The target was a DUF3572 domain-containing protein from Jannaschia.

Target sequence: MKQDDAEVIALNALAWIAGADLLDTFQSSTGVDRDTIRQAAQDPELLGAVLDFVMMDDDWVQGVCRAQSLRHETFLAARAALPGGQSPHWT

Starting nanobody, numbered sequentially along the chain: QVQLVESGGGLVQAGGTLKLSCAASGSISGFQTTAWYRQAPGKQRELVASINRGGSTEYADSVKGRFTISKDNAENTLYLRMNSLKPEDTAVYYCKAEVNVLWFAIEYWGQGTQVTVSS

A model of the two together, with the target as the first chain:
Amino acid sequence: MKQDDAEVIALNALAWIAGADLLDTFQSSTGVDRDTIRQAAQDPELLGAVLDFVMMDDDWVQGVCRAQSLRHETFLAARAALPGGQSPHWT
Amino acid sequence: QVQLVESGGGLVQAGGTLKLSCAASGSISGFQTTAWYRQAPGKQRELVASINRGGSTEYADSVKGRFTISKDNAENTLYLRMNSLKPEDTAVYYCKAEVNVLWFAIEYWGQGTQVTVSS
């Protein structure tokens, strides 16, 4: 998956967070306020953090995937294509 | 970052046809709205046509019945087919793609392609 594809997925996940009334929870979890979100919404590092937040709850992942007609592996590939998403496997 | 690149502009005689393309570097199906705008010299940029995620279209009155907007999600491309071109259609044509995040929108714009219609 190209980073540009992942950026669009994550931007729509941010829209899903807002529509699902999770924006206050997102801001508390990340420390990022609404003005910063608006200013940095195209920043791949913020978009990676959006997907990290969604991954804190399996129901949220399902909601984002359903809203975009995504398979779970496609969602995971989007996280991996954004900054900080590639982690070494220890096991 | 997502980039939009227009092509298909050029010089054409009045009554002619052109097809503009806008290639997106990311998945075009993820945008809630994609659109064509145009700007003639000394004038404000104006909406020509738009298509939303559900396929609903809108057109400026000046182009209704002559222009057709469409998109191909598999090719990540937005199109504008322009028939019965007139000298007043001469402008730089811009592609826009948009995602709304409740209290703001993220807009992506192309660099534009020149369309010149001669008599």

Binding was never measured; every structure and outcome here came from a structure prediction model.

## Round 1: positions 30 and 107

With the binder substitutions glycine 30 to valine and glutamate 107 to valine, predicted affinity fell far below that of the starting design, which remained the current lead. Val30 kept the backbone hydrogen bond to target Asn12 and added packing against target Val8. Position 107 lost a marginal contact with target Gln42, and binder Val101 came away from target Leu14. Losing that hydrophobic contact may have outweighed the gain.

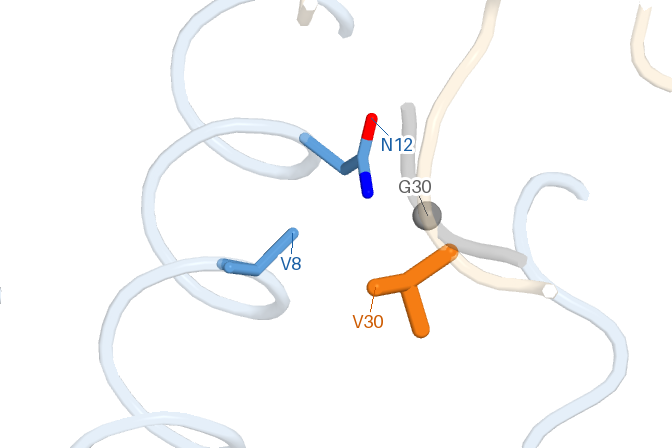
Glycine 30 to valine beside target Val8 and Asn12, with the old residue gray, the new one orange and the target's residues blue. Here and below, any dashes link polar atoms that lie close in one sampled model; the text counts only contacts that most of the models share.

## Round 2: positions 27 and 30

For predicted binding, serine 27 to histidine with glycine 30 to tyrosine was about neutral. Both positions kept their backbone hydrogen bonds. His27 also rested on target Asp5, while the Tyr30 ring covered target Asp5, Val8, Ile9 and Leu70. Nearby hydrogen bonds rearranged, with binder Ser25 trading target Asp4 for Lys2. The broader contact brought no clear benefit, and neither substitution was kept.

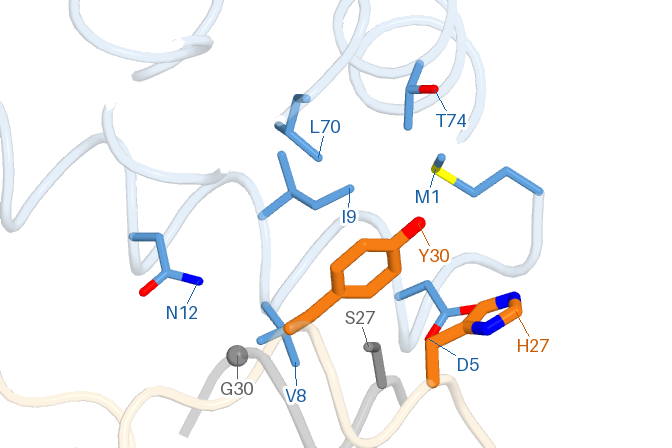
Serine 27 to histidine and glycine 30 to tyrosine, near target Asp5, Val8, Ile9 and Leu70.

## Round 3: positions 30 and 106

Swapped into the current lead, glycine 30 to alanine and isoleucine 106 to leucine severely impaired modelled binding. Ala30 added a methyl group against target Val8. Leu106 held target Leu11 and Ala41 but gave up Gln42. These small differences did not explain so large a drop, and the pair was discarded.

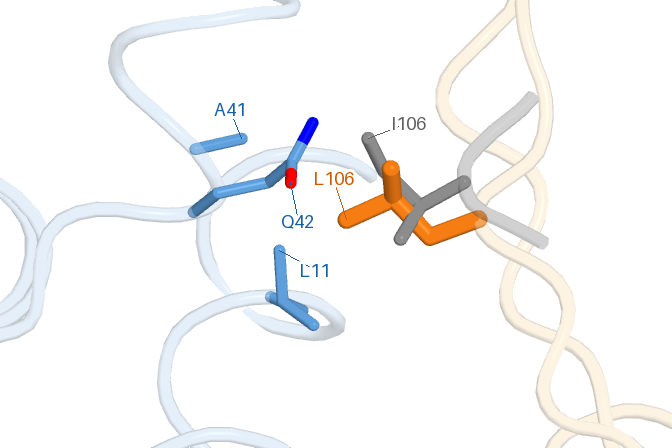
Isoleucine 106 to leucine, with target Leu11, Ala41 and Gln42.

## Round 4: positions 26 and 53

The predicted effect of glycine 26 to arginine and arginine 53 to tyrosine, judged against the current lead, was a large reduction in binding. Arg26 formed a salt bridge with target Asp4, which glycine had only grazed, but binder Ser25 lost its hydrogen bond to that aspartate. Position 53 exchanged a hydrogen bond to target Asn12 for packing against target Gln68. The new charge pair apparently could not repay the losses, and the lead stood.

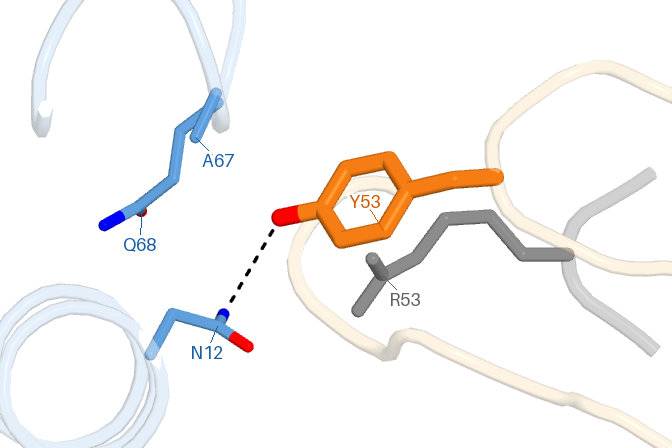
Arginine 53 to tyrosine, with target Asn12, Ala67 and Gln68.

## Round 5: positions 26 and 99

Modelling suggested that glycine 26 to leucine with valine 99 to alanine greatly loosened binding. The variant could not be placed reliably on the target and was dropped. In the lead, Val99 lay against target Leu11, which alanine may be too short to cover. Binder Gly26 made little contact but may allow a backbone shape that other residues adopt less readily.

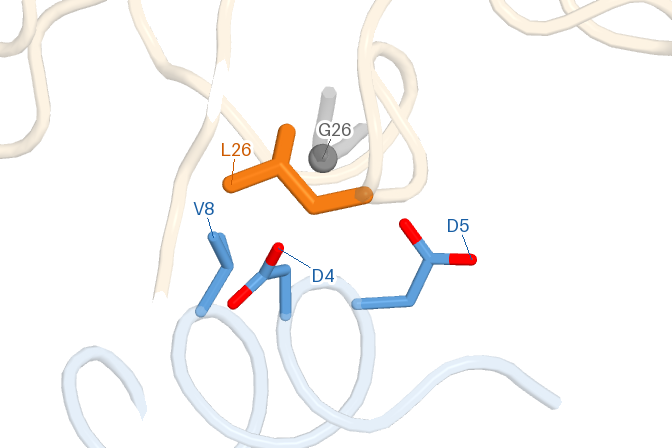
Glycine 26 to leucine, near target Asp4, Asp5 and Val8.

## Round 6: positions 26 and 101

When glycine 26 to phenylalanine and valine 101 to asparagine were introduced, predicted affinity dropped steeply. No dependable complex emerged, and the lead was unchanged. Binder Val101 had sat against target Leu14 and Ala15, whose nonpolar side chains would offer an asparagine amide no hydrogen-bonding partner. Replacing the glycine may also have contributed.

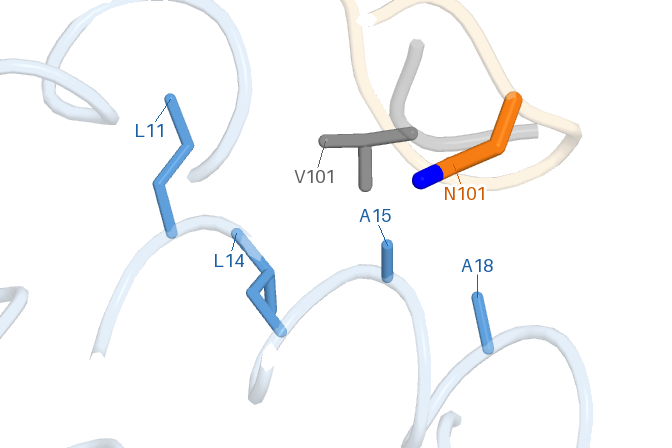
Valine 101 to asparagine, overlaid on the lead's pose beside target Leu14 and Ala15.

## Round 7: positions 101 and 106

For computed binding, valine 101 to lysine with isoleucine 106 to histidine was highly detrimental. The variant's placement was uncertain, and it was set aside. The original side chains had covered target Leu11, Leu14, Ala15, Ala41 and Gln42. Burying a charge and a polar ring on this mostly hydrophobic surface was probably costly.

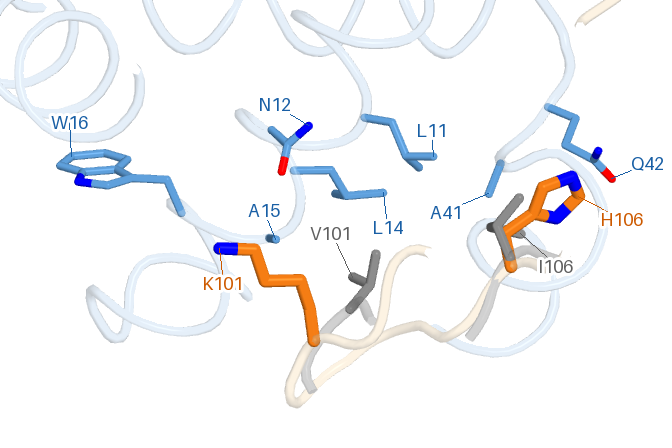
Valine 101 to lysine and isoleucine 106 to histidine, overlaid on the lead's pose near target Leu11, Leu14, Ala15 and Ala41.

## Round 8: positions 30 and 106

Placed in the current lead, glycine 30 to aspartate and isoleucine 106 to threonine sharply weakened predicted binding. With no trustworthy complex, the reasons could only be inferred. Binder Asp30 might be repelled by target Asp5, and threonine would bring a hydroxyl to where isoleucine had met target Leu11 and Ala41. Neither was retained.

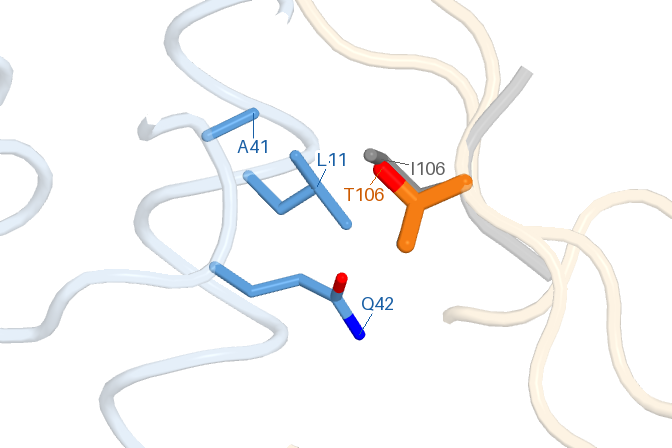
Isoleucine 106 to threonine, superimposed on the lead's pose with target Leu11, Ala41 and Gln42.

## Round 9: positions 99 and 106

The computed effect of valine 99 to leucine and isoleucine 106 to leucine was roughly neutral, so the lead stayed. Both leucines still met target Leu11, although position 106 lost target Gln42. Binder Phe104 left target Ala41, and binder Ser27 gained a hydrogen bond to target Asp5. Since Leu106 was tolerated here, the loss in round 3 probably arose from Ala30 or from that particular combination.

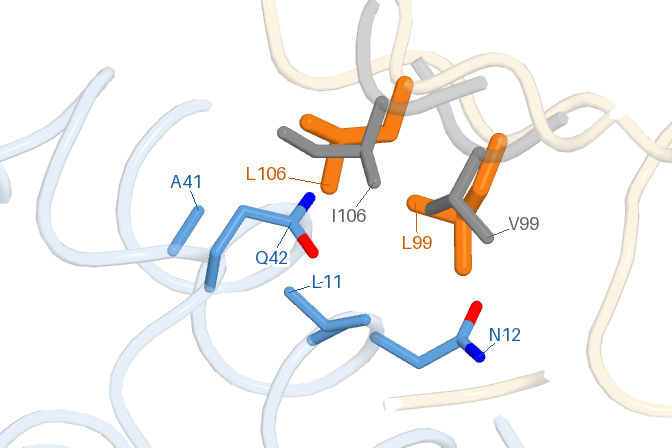
Valine 99 to leucine and isoleucine 106 to leucine, with target Leu11, Asn12, Ala41 and Gln42.

## Round 10: positions 26 and 103

The model suggested that glycine 26 to tyrosine with tryptophan 103 to phenylalanine made binding much looser than in the current lead. The variant had no well-defined binding mode and was rejected. Binder Trp103 had spanned target Leu23, Arg34 and Ile37, a patch that a smaller ring might underfill, but this could not be separated from the loss of binder Gly26.

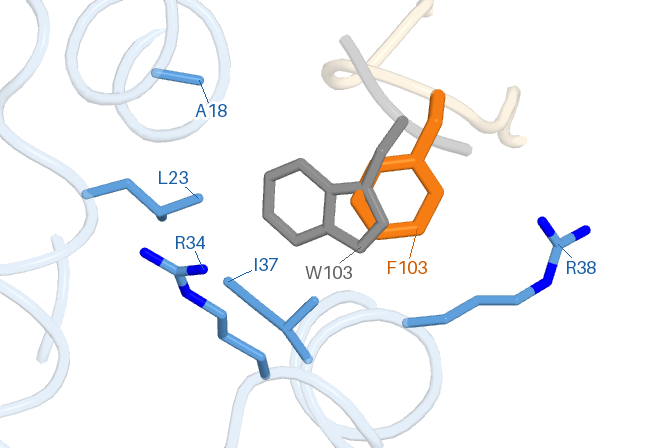
Tryptophan 103 to phenylalanine, among target Leu23, Arg34 and Ile37.

## Round 11: positions 99 and 104

With valine 99 to isoleucine and phenylalanine 104 to leucine, predicted affinity was essentially preserved. Ile99 stayed on target Leu11, while Leu104 kept target Ile37 but no longer reached Arg38 or Ala41. Binder Trp103 also lost target Leu23, and binder Ile106 lost target Leu11 and Gln42. The contacts did not explain why thinner packing cost so little. The pair was not carried forward.

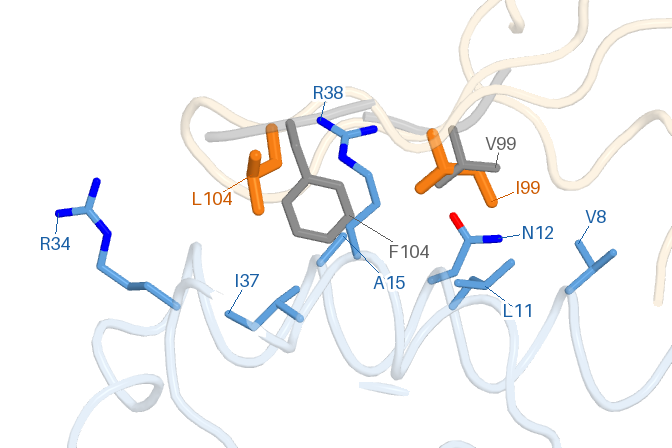
Valine 99 to isoleucine and phenylalanine 104 to leucine, near target Leu11, Ile37 and Arg38.

## Round 12: positions 26 and 108

For modelled binding, glycine 26 to leucine with tyrosine 108 to phenylalanine was strongly detrimental. No reliable contacts could be read, and the lead held. Binder Tyr108 had leaned on target Gln42, and phenylalanine removed only its hydroxyl. Suspicion therefore fell on replacing the glycine, although a role for that hydroxyl was not excluded.

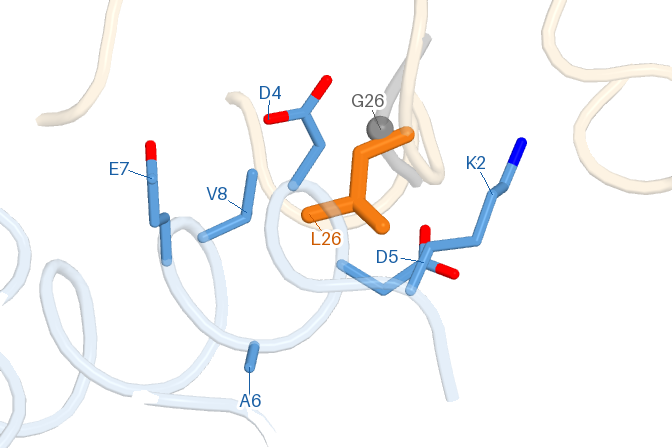
Glycine 26 to leucine, overlaid on the lead's pose near target Asp4, Asp5 and Val8.

## Round 13: positions 101 and 107

Swapped into the current lead, valine 101 to tyrosine and glutamate 107 to tyrosine badly impaired predicted binding. The model found no convincing arrangement, and both were dropped. Binder Glu107 had only brushed target Gln42, whereas binder Val101 had fitted against target Leu14 and Ala15, where a bulky ring may have lacked room.

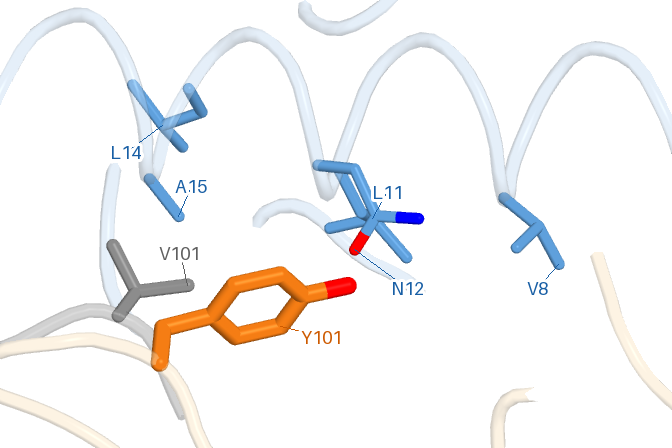
Valine 101 to tyrosine, beside target Leu11, Leu14 and Ala15.

## Round 14: positions 31 and 108

The effect of phenylalanine 31 to glutamate and tyrosine 108 to valine was a large reduction in predicted binding. Glu31 lost the ring's packing on target Val8, and position 108 left target Gln42 to skim Leu11 and Ala41. The binder shifted, bringing its Val2 onto target Glu7, Leu11 and Ala41, while its Gln1, Ser25 and Gly30 lost their hydrogen bonds to the target. One or both rings may help set the binder's orientation. The lead was retained.

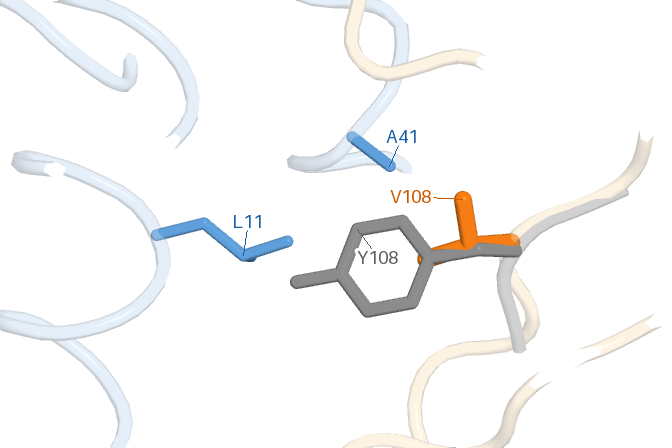
Tyrosine 108 to valine near target Leu11 and Ala41, with the earlier binder overlaid on the variant's pose.

## Round 15: positions 26 and 104

Modelling indicated that glycine 26 to leucine with phenylalanine 104 to tyrosine loosened binding drastically. The complex was too uncertain to interpret, and the variant was discarded. Binder Phe104 had nestled among target Ile37, Arg38 and Ala41, where an added hydroxyl might fit poorly, but Leu26 had already accompanied large losses with other partners.

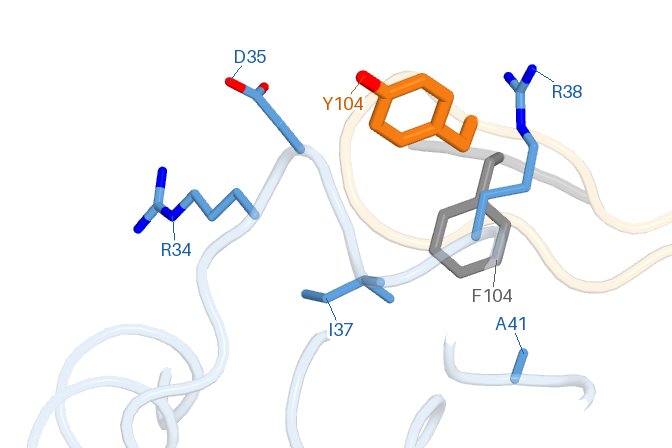
Phenylalanine 104 to tyrosine, with target Ile37, Arg38 and Ala41.

## Round 16: positions 99 and 106

When valine 99 to methionine and isoleucine 106 to glutamine were introduced, predicted affinity declined. The longer Met99 reached target Val8 and Asn12 as well as Leu11. Gln106 kept only target Ala41, losing Leu11 and Gln42, and binder Phe104 lost target Ala41. A polar amide at 106 may have cost more than methionine added. Neither substitution was kept.

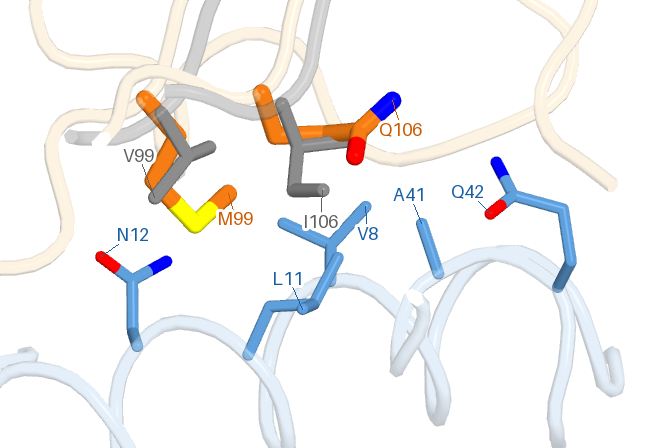
Valine 99 to methionine and isoleucine 106 to glutamine, near target Val8, Leu11, Asn12 and Ala41.

## Round 17: positions 30 and 106

For predicted binding, glycine 30 to leucine with isoleucine 106 to valine was beneficial, and this variant became the current lead. Leu30 preserved the backbone hydrogen bond to target Asn12 and added packing across target Asp5, Val8 and Ile9. Val106 gave up target Ala41 but held Leu11 and Gln42. Binder Gln1 gained a hydrogen bond to target Gln42, and binder Val99 reached target Asn12. Leucine plausibly buried more of the helix while valine kept 106 nonpolar, though neither was tested alone.

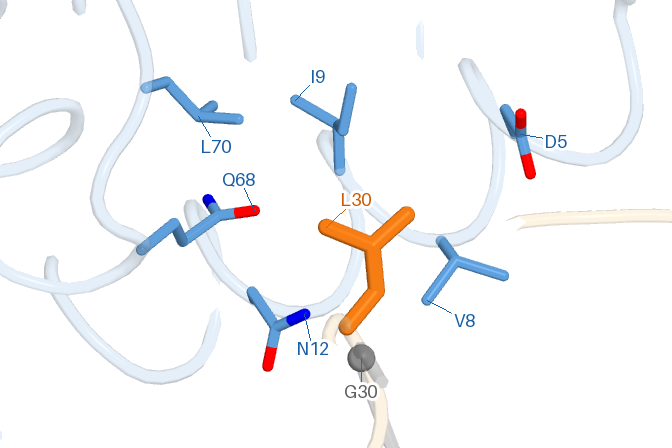
Glycine 30 to leucine, with target Asp5, Val8, Ile9 and Asn12.

## Round 18: positions 32 and 33

Added to the current lead, glutamine 32 to proline and threonine 33 to leucine boosted predicted binding, and both were carried forward. Gln32 had only skirted target Asn12 and Ala15, whereas Pro32 settled against that asparagine. Position 33 made no lasting target contact before or after. Binder Tyr108 regained its packing on target Gln42, and binder Val2 left target Asp4. Proline may have stiffened the CDR1 loop, but an indirect contribution from leucine was also possible.

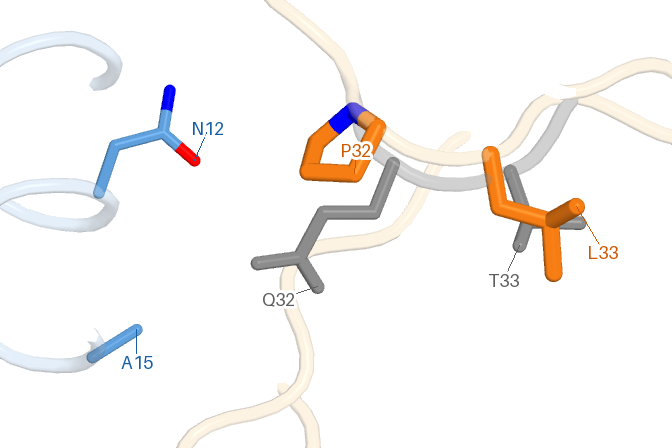
Glutamine 32 to proline and threonine 33 to leucine, with target Asn12 and Ala15.

## Round 19: positions 99 and 108

The model suggested that valine 99 to threonine with tyrosine 108 to aspartate greatly loosened binding relative to the current lead. No credible complex resulted, and neither was adopted. Threonine resembles valine in shape but would bring a hydroxyl toward target Leu11, while aspartate removed the ring that had rested on target Gln42. Either could have undermined the packing.

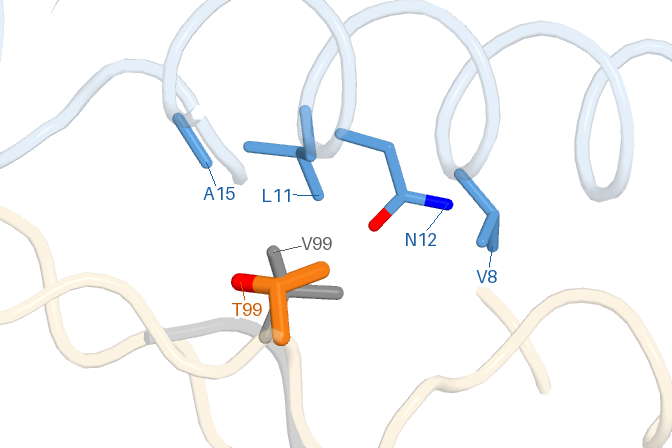
Valine 99 to threonine, near target Val8, Leu11, Asn12 and Ala15.

## The final design and what the predictions favored

The best design came from round 18. It carried Leu30, Pro32, Leu33 and Val106 and was predicted to bind far better than the starting nanobody.

Final sequence: QVQLVESGGGLVQAGGTLKLSCAASGSISLFPLTAWYRQAPGKQRELVASINRGGSTEYADSVKGRFTISKDNAENTLYLRMNSLKPEDTAVYYCKAEVNVLWFAVEYWGQGTQVTVSS

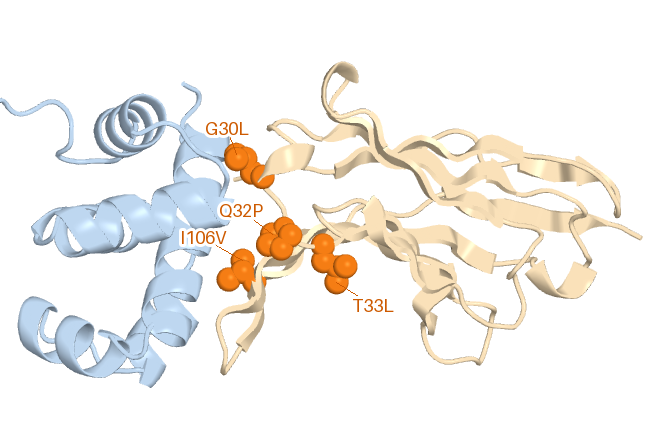
The final complex, with the target pale blue, the binder pale orange and side chains that differ from the start as orange spheres.

Substitutions always came in pairs, so preferences at single positions remained inferences. The predictions favored a hydrophobic CDR3 loop across the target's helices. Binder position 99 accepted valine, leucine or isoleucine against target Leu11, and the same aliphatic family suited 106. Compact Val101 covered target Leu14 and Ala15, and Leu102 met target Ala18. Binder Trp103 and Phe104 supplied large nonpolar surfaces around target Ile37, with leucine tolerated at 104, while binder Tyr108 lay on target Gln42.

In CDR1, the predictions favored Leu30 over target Val8 and Ile9, Phe31 on target Val8, and Pro32 against target Asn12, accompanied by binder Leu33. Hydrogen bonds framed this packing: binder Gln1, Ser25 and Ser27 engaged the target's Lys2, Asp4 and Asp5 region, the binder backbone at 30 held target Asn12, and binder Arg53 reached the backbone of target Ala67.

The predictions argued against replacing binder Gly26, putting polar or charged side chains at 99, 101 or 106, and removing the rings at 31 and 108. Added contact alone was a poor guide: alanine, valine and tyrosine at binder position 30 all reached target Val8, yet only the variant carrying leucine improved in the model.